Biochemist: The target is a DUF7574 domain-containing protein from Actinomadura.

Target sequence: MGYSNPDIYYNPEKFGLEIVGELEFLGGYEFDTFVVYREVDTGRLGYAEDYGCSCKSPFEDFKAEDITFAERWGIIEEARKEFNSRSEFYRECTEIDLVNLIDKVVNA

Starting minibinder: LSPVVRAQAARLSPEDRELFLEALREQGREPVWERVAAKGASEAELAAVAQHDIERYRKYRRRRGLAQ

Structural biologist: The structures and the effect of every mutation are computed predictions, not measurements.

Biochemist: Should V49->L in the binder be considered a gain-of-binding variant?

Structural biologist: Yes, it is predicted to gain binding, and it becomes the working design. Valine and leucine both rest against target Y90 from helix 4. Leucine's longer reach may give a snugger hydrophobic fit against the ring.

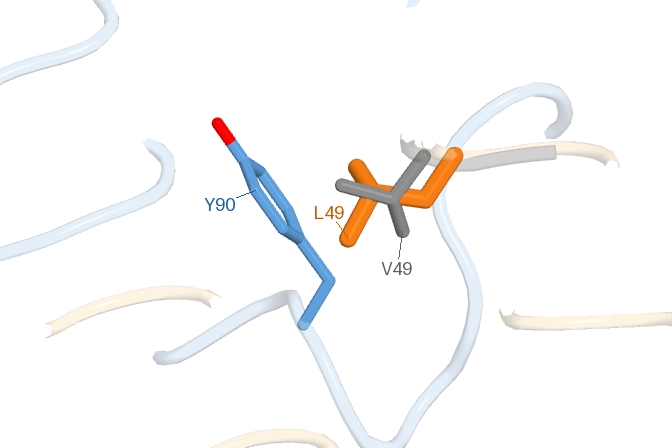
V49->L beside target Y90, with the old side chain gray, the new one orange and the target blue. Here and below, any dashes link polar atoms that lie close in one sampled model; only those that persist from model to model count as bonds in the text.

Biochemist: In which direction does adding W33->Y push binding?

Structural biologist: Upward, in the prediction, so it joins L49 in the working design. Neither aromatic side chain at this helix 3 position keeps a contact with the target, so the contacts don't explain the gain.

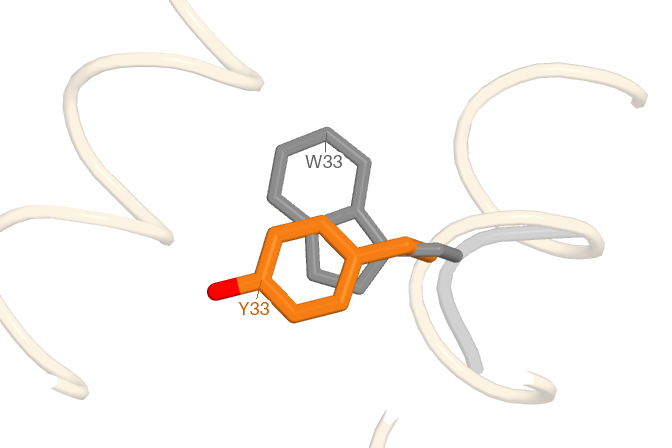
W33->Y, with no target residue near enough to draw.

Biochemist: After R35->Y, how well does this binder bind?

Structural biologist: Far less well, by prediction, so arginine stays. From helix 3 it forms a salt bridge with target E30, whereas tyrosine hydrogen-bonds to target E92. Binder Q27 also loses its hydrogen bond to target K56. The acidic patch around E30 probably prefers a positive charge.

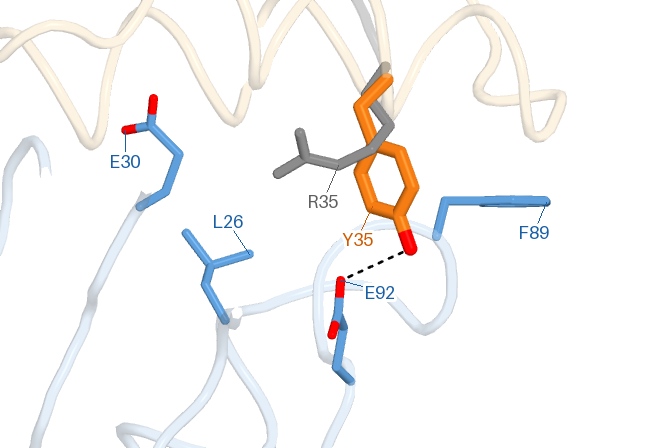
R35->Y with target L26, E30, F89 and E92.

Biochemist: Is A41->Q a gain-of-binding variant?

Structural biologist: No, it shows a large predicted loss. This loop alanine nestles against target F89. Glutamine finds no lasting partner, and binder E45 parts from target S87. The spot may be too tight for a long polar side chain.

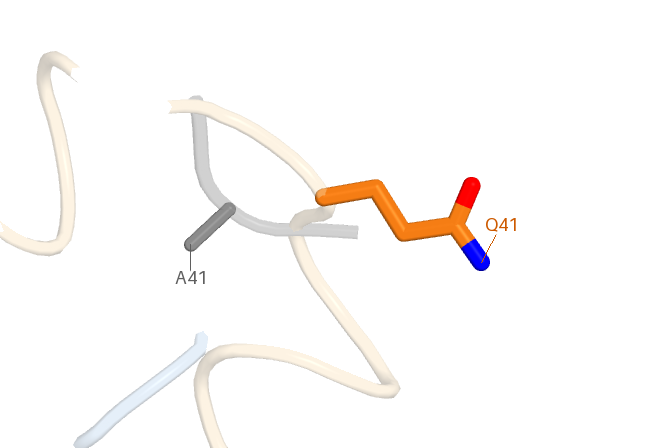
A41->Q, with the old binder laid onto the new pose and no target residue near enough to draw.

Biochemist: Which way does Q27->V push binding?

Structural biologist: Downward, as modelled. This helix 2 glutamine lies against target Y51, hydrogen-bonds to target K56 and shares a backbone-to-backbone hydrogen bond with target C53. Valine retains only the Y51 contact, perhaps being too short to span the site.

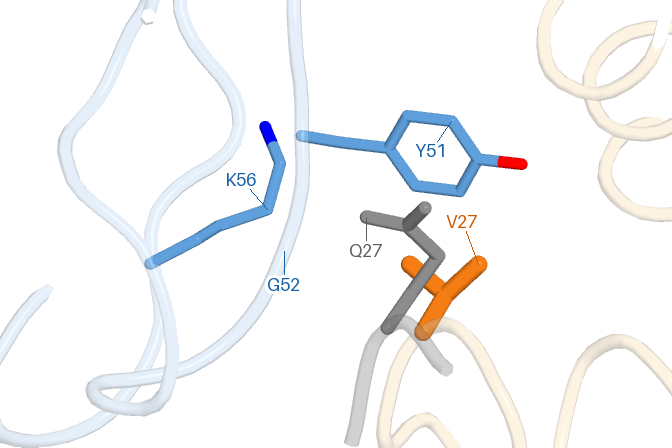
Q27->V with target Y51, G52 and K56.

Biochemist: How well does the binder do after A41->V?

Structural biologist: It is expected to bind much less well. Valine still meets target F89, but binder V36 and E45 lose touch with that ring, and E45 with target S87, though binder K39 gains a hydrogen bond to the F89 backbone. As with glutamine, extra bulk seems to disturb the neighbors.

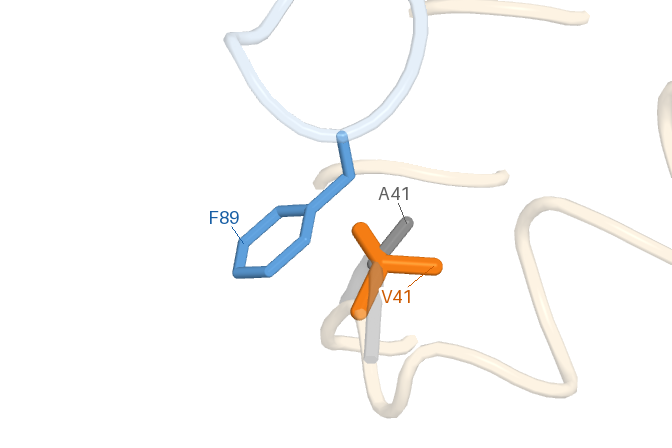
A41->V beside target F89.

Biochemist: Should E45->A count as a gain of binding?

Structural biologist: No, predicted binding falls sharply. The helix 4 glutamate leans on target S87 and F89, while alanine holds neither. Farther away, hydrogen bonds from binder Q27 to target K56 and from binder Y57 to target Y51 disappear. Glutamate has no salt bridge here, so its reach may be what matters.

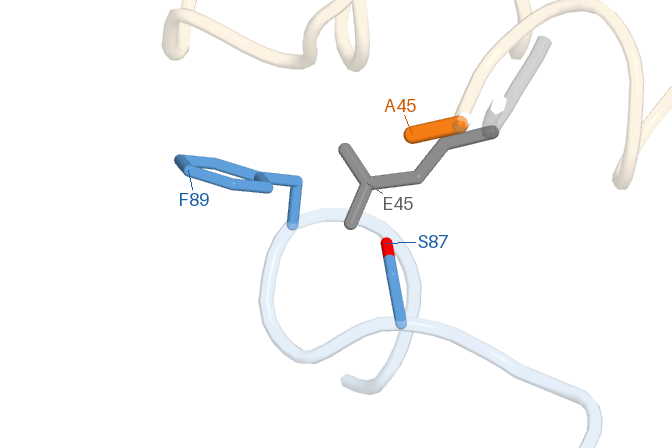
E45->A with target S87 and F89.

Biochemist: In which direction does Q27->Y move binding?

Structural biologist: Downward, by prediction. Tyrosine contacts target Y51, G52 and K56, but gives up glutamine's hydrogen bonds, and binder Y57 loses its backbone bond to target Y51. A rigid ring may fit this site less comfortably than a flexible chain.

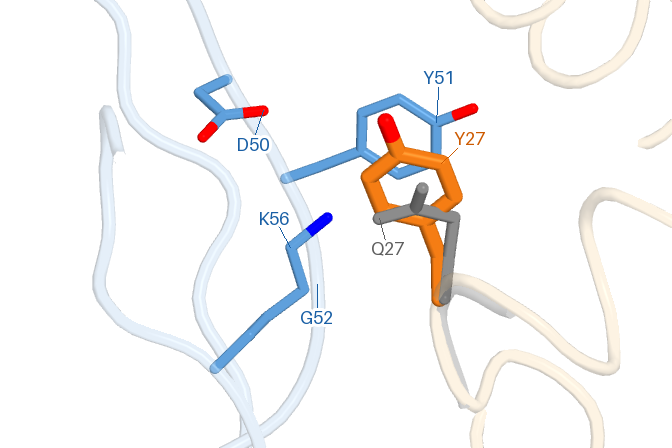
Q27->Y with target D50, Y51, G52 and K56.

Biochemist: After V36->L, how well does it bind?

Structural biologist: Less well than the working design, as computed. Both side chains reach from helix 3 to target F89 and Y90. With leucine, binder K39 gains a hydrogen bond to the F89 backbone, but binder V32 comes away from target E30. The larger residue may nudge the helix out of place.

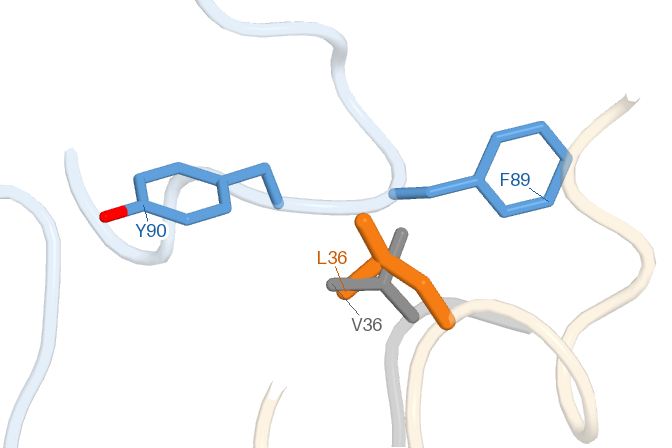
V36->L with target F89 and Y90.

Biochemist: Does Y57->V qualify as a gain-of-binding variant?

Structural biologist: No, it is predicted to be neutral, and tyrosine stays. The backbone hydrogen bond between this helix 4 position and target Y51 gives way to a glancing contact. Meanwhile, binder Y60 settles against Y51 and hydrogen-bonds to target D50 and K56, which may compensate.

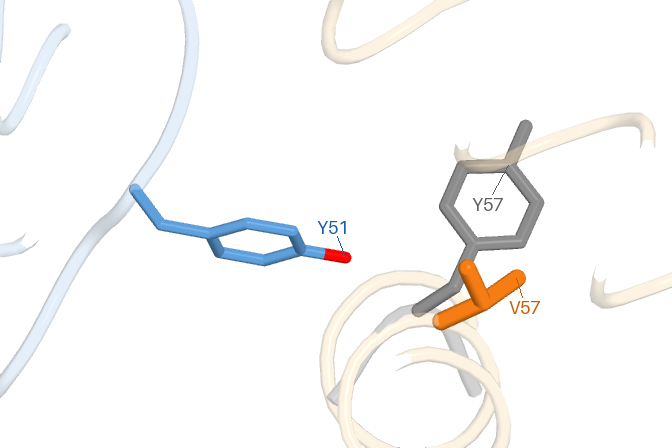
Y57->V beside target Y51.

Biochemist: Where does V36->A push binding?

Structural biologist: Steeply downward, in the prediction. Alanine keeps valine's contact with target F89 but no longer reaches target Y90. Taken with leucine, this suggests a hydrophobic space sized for valine, where underfilling costs more than overfilling.

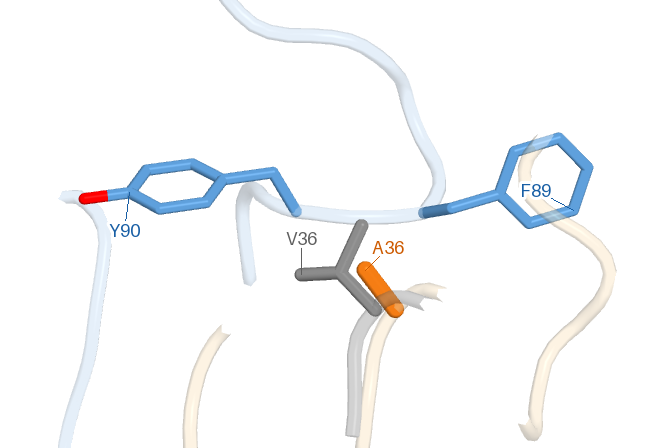
V36->A with target F89 and Y90.

Biochemist: How well does the binder hold on after R56->H?

Structural biologist: Much less well, as modelled. Both residues touch target Y51 from helix 4, but the shorter, mostly uncharged histidine loses the salt bridge to target D32. Binder D53 gains a hydrogen bond to Y51 as binder Y57 loses one. The salt bridge seems to outweigh any repulsion between arginine and nearby target R86.

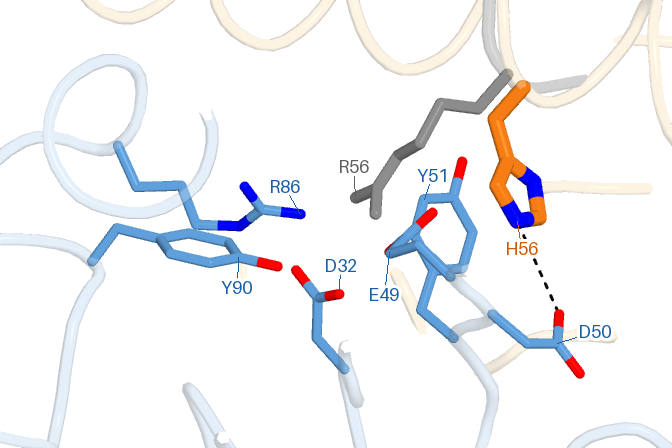
R56->H with target D32, E49, D50, Y51, R86 and Y90.

Biochemist: Should Q27->M be considered a gain of binding?

Structural biologist: No, computed binding is about level, so glutamine remains. Methionine lies along target Y51 and K56 without the hydrogen bonds to target C53 and K56. Since valine and tyrosine both do worse, a long, flexible, unbranched shape may matter more than those bonds.

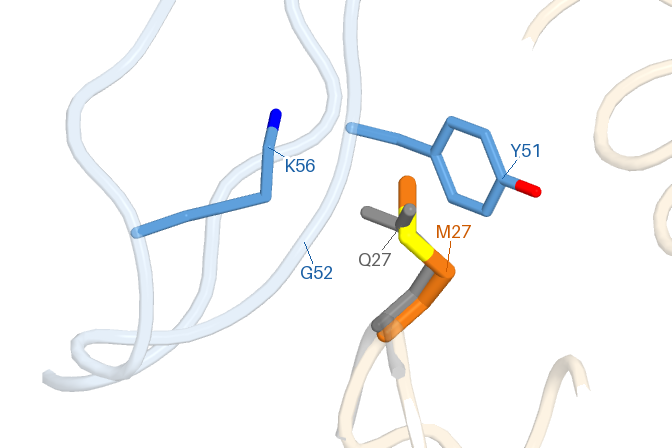
Q27->M with target Y51, G52 and K56.

Biochemist: In which direction does E26->I push binding?

Structural biologist: Downward, by prediction. The helix 2 glutamate only grazes target C55, and isoleucine has no consistent partner. Elsewhere, binder E45 loses target S87 and binder R63 loses target D66. The local contacts explain little, so the effect may be indirect.

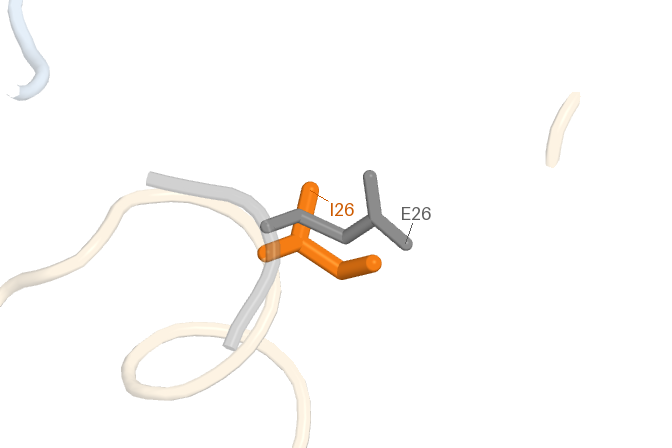
E26->I, with no target residue near enough to draw.

Biochemist: After G28->V, how well does this binder bind?

Structural biologist: It is expected to bind less well. The loop glycine just brushes target C53, and valine makes fuller contact with it, so contacts alone don't account for the loss. The loop may need a backbone shape that glycine adopts easily and valine resists.

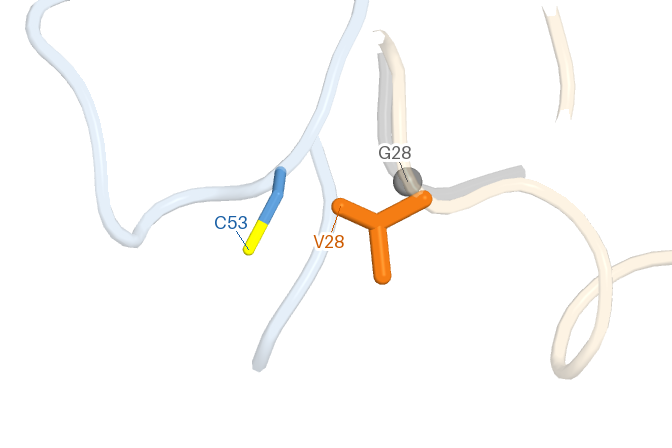
G28->V beside target C53.

Biochemist: Is E45->S a gain-of-binding variant?

Structural biologist: No, it is predicted to lose binding, though less than alanine does. Serine also gives up target S87 and F89, while binder K39 again picks up a hydrogen bond to the F89 backbone. Both replacements look too short to stand in for glutamate.

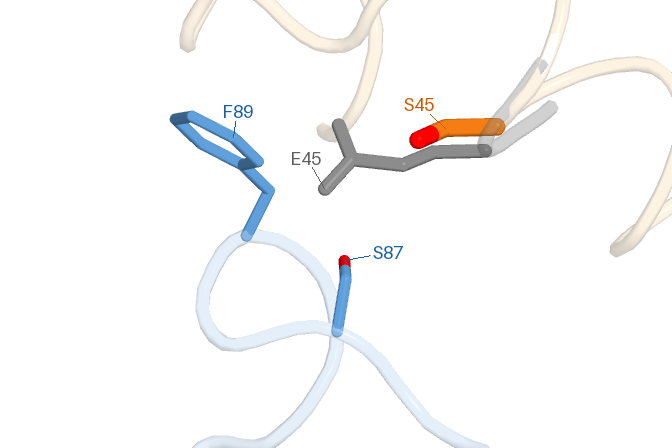
E45->S with target S87 and F89.

Biochemist: Which way does K39->R move binding?

Structural biologist: Nowhere much; predicted binding stays put, and lysine is kept. Both touch target F89 from helix 3. Arginine adds a hydrogen bond to that residue's backbone and a salt bridge with target E92, but binder E45 slips off F89. The gains and the loss may cancel.

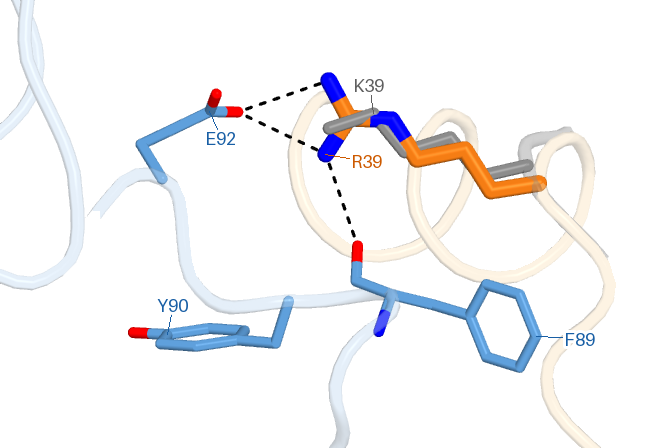
K39->R with target F89, Y90 and E92.

Biochemist: After R63->P, how well does it bind?

Structural biologist: Far less well, in the prediction. Arginine hydrogen-bonds to the backbone of target E60 and rests against target F62 and D66. Proline loses all of this and may distort the end of helix 4. Distant contacts shift too: binder H52 gains a hydrogen bond to target E82, while binder Y57 loses its bond to target Y51.

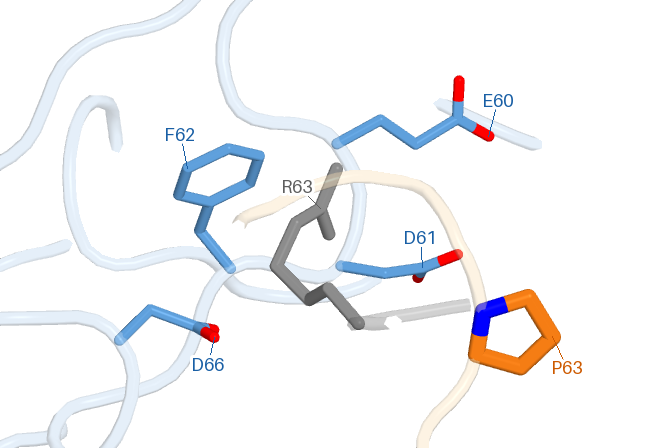
R63->P with target E60, D61, F62 and D66.

Biochemist: Which design comes out best overall?

Structural biologist: The one carrying V49->L + W33->Y. It is predicted to bind far better than the starting design, and its interface is modelled with confidence.

Final sequence: LSPVVRAQAARLSPEDRELFLEALREQGREPVYERVAAKGASEAELAALAQHDIERYRKYRRRRGLAQ

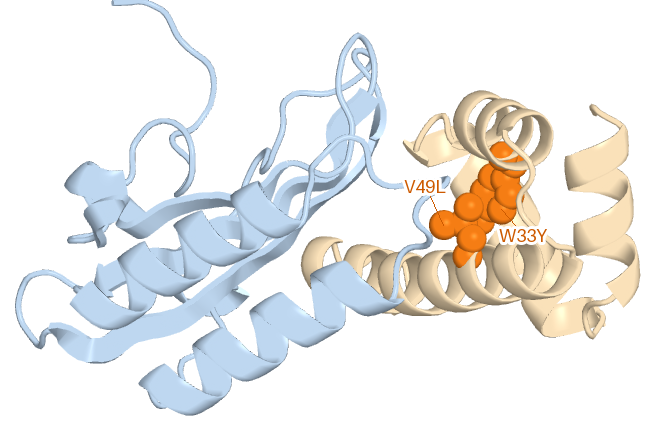
The whole final complex, with the target pale blue, the binder pale orange and the side chains changed by V49->L + W33->Y as orange spheres.

Biochemist: What does this target want from a binder?

Structural biologist: The predictions favor a closely fitted surface around target F89 and Y90. On the binder, that means leucine at 49, valine at 36, a small alanine at 41 and glutamate's reach at 45, with lysine or arginine at 39. Tyrosine is preferred to tryptophan at 33, for reasons the contacts don't reveal.

They also favor binder arginines at 35 and 56 to pair with target E30 and D32, and at 63 to meet target E60, F62 and D66. Beside target Y51, binder position 27 suits a flexible chain such as glutamine or methionine, while 57 tolerates valine. Binder R29 and V32 also contact target Y90, though no variant tests them.

They argue against replacing the arginines at 35, 56 and 63, enlarging 41, resizing 36, shortening 45, putting a branched or aromatic residue at 27, or placing branched hydrophobic residues at 26 and 28. New hydrogen bonds or salt bridges bring no predicted benefit when they come at the expense of the fit around target F89.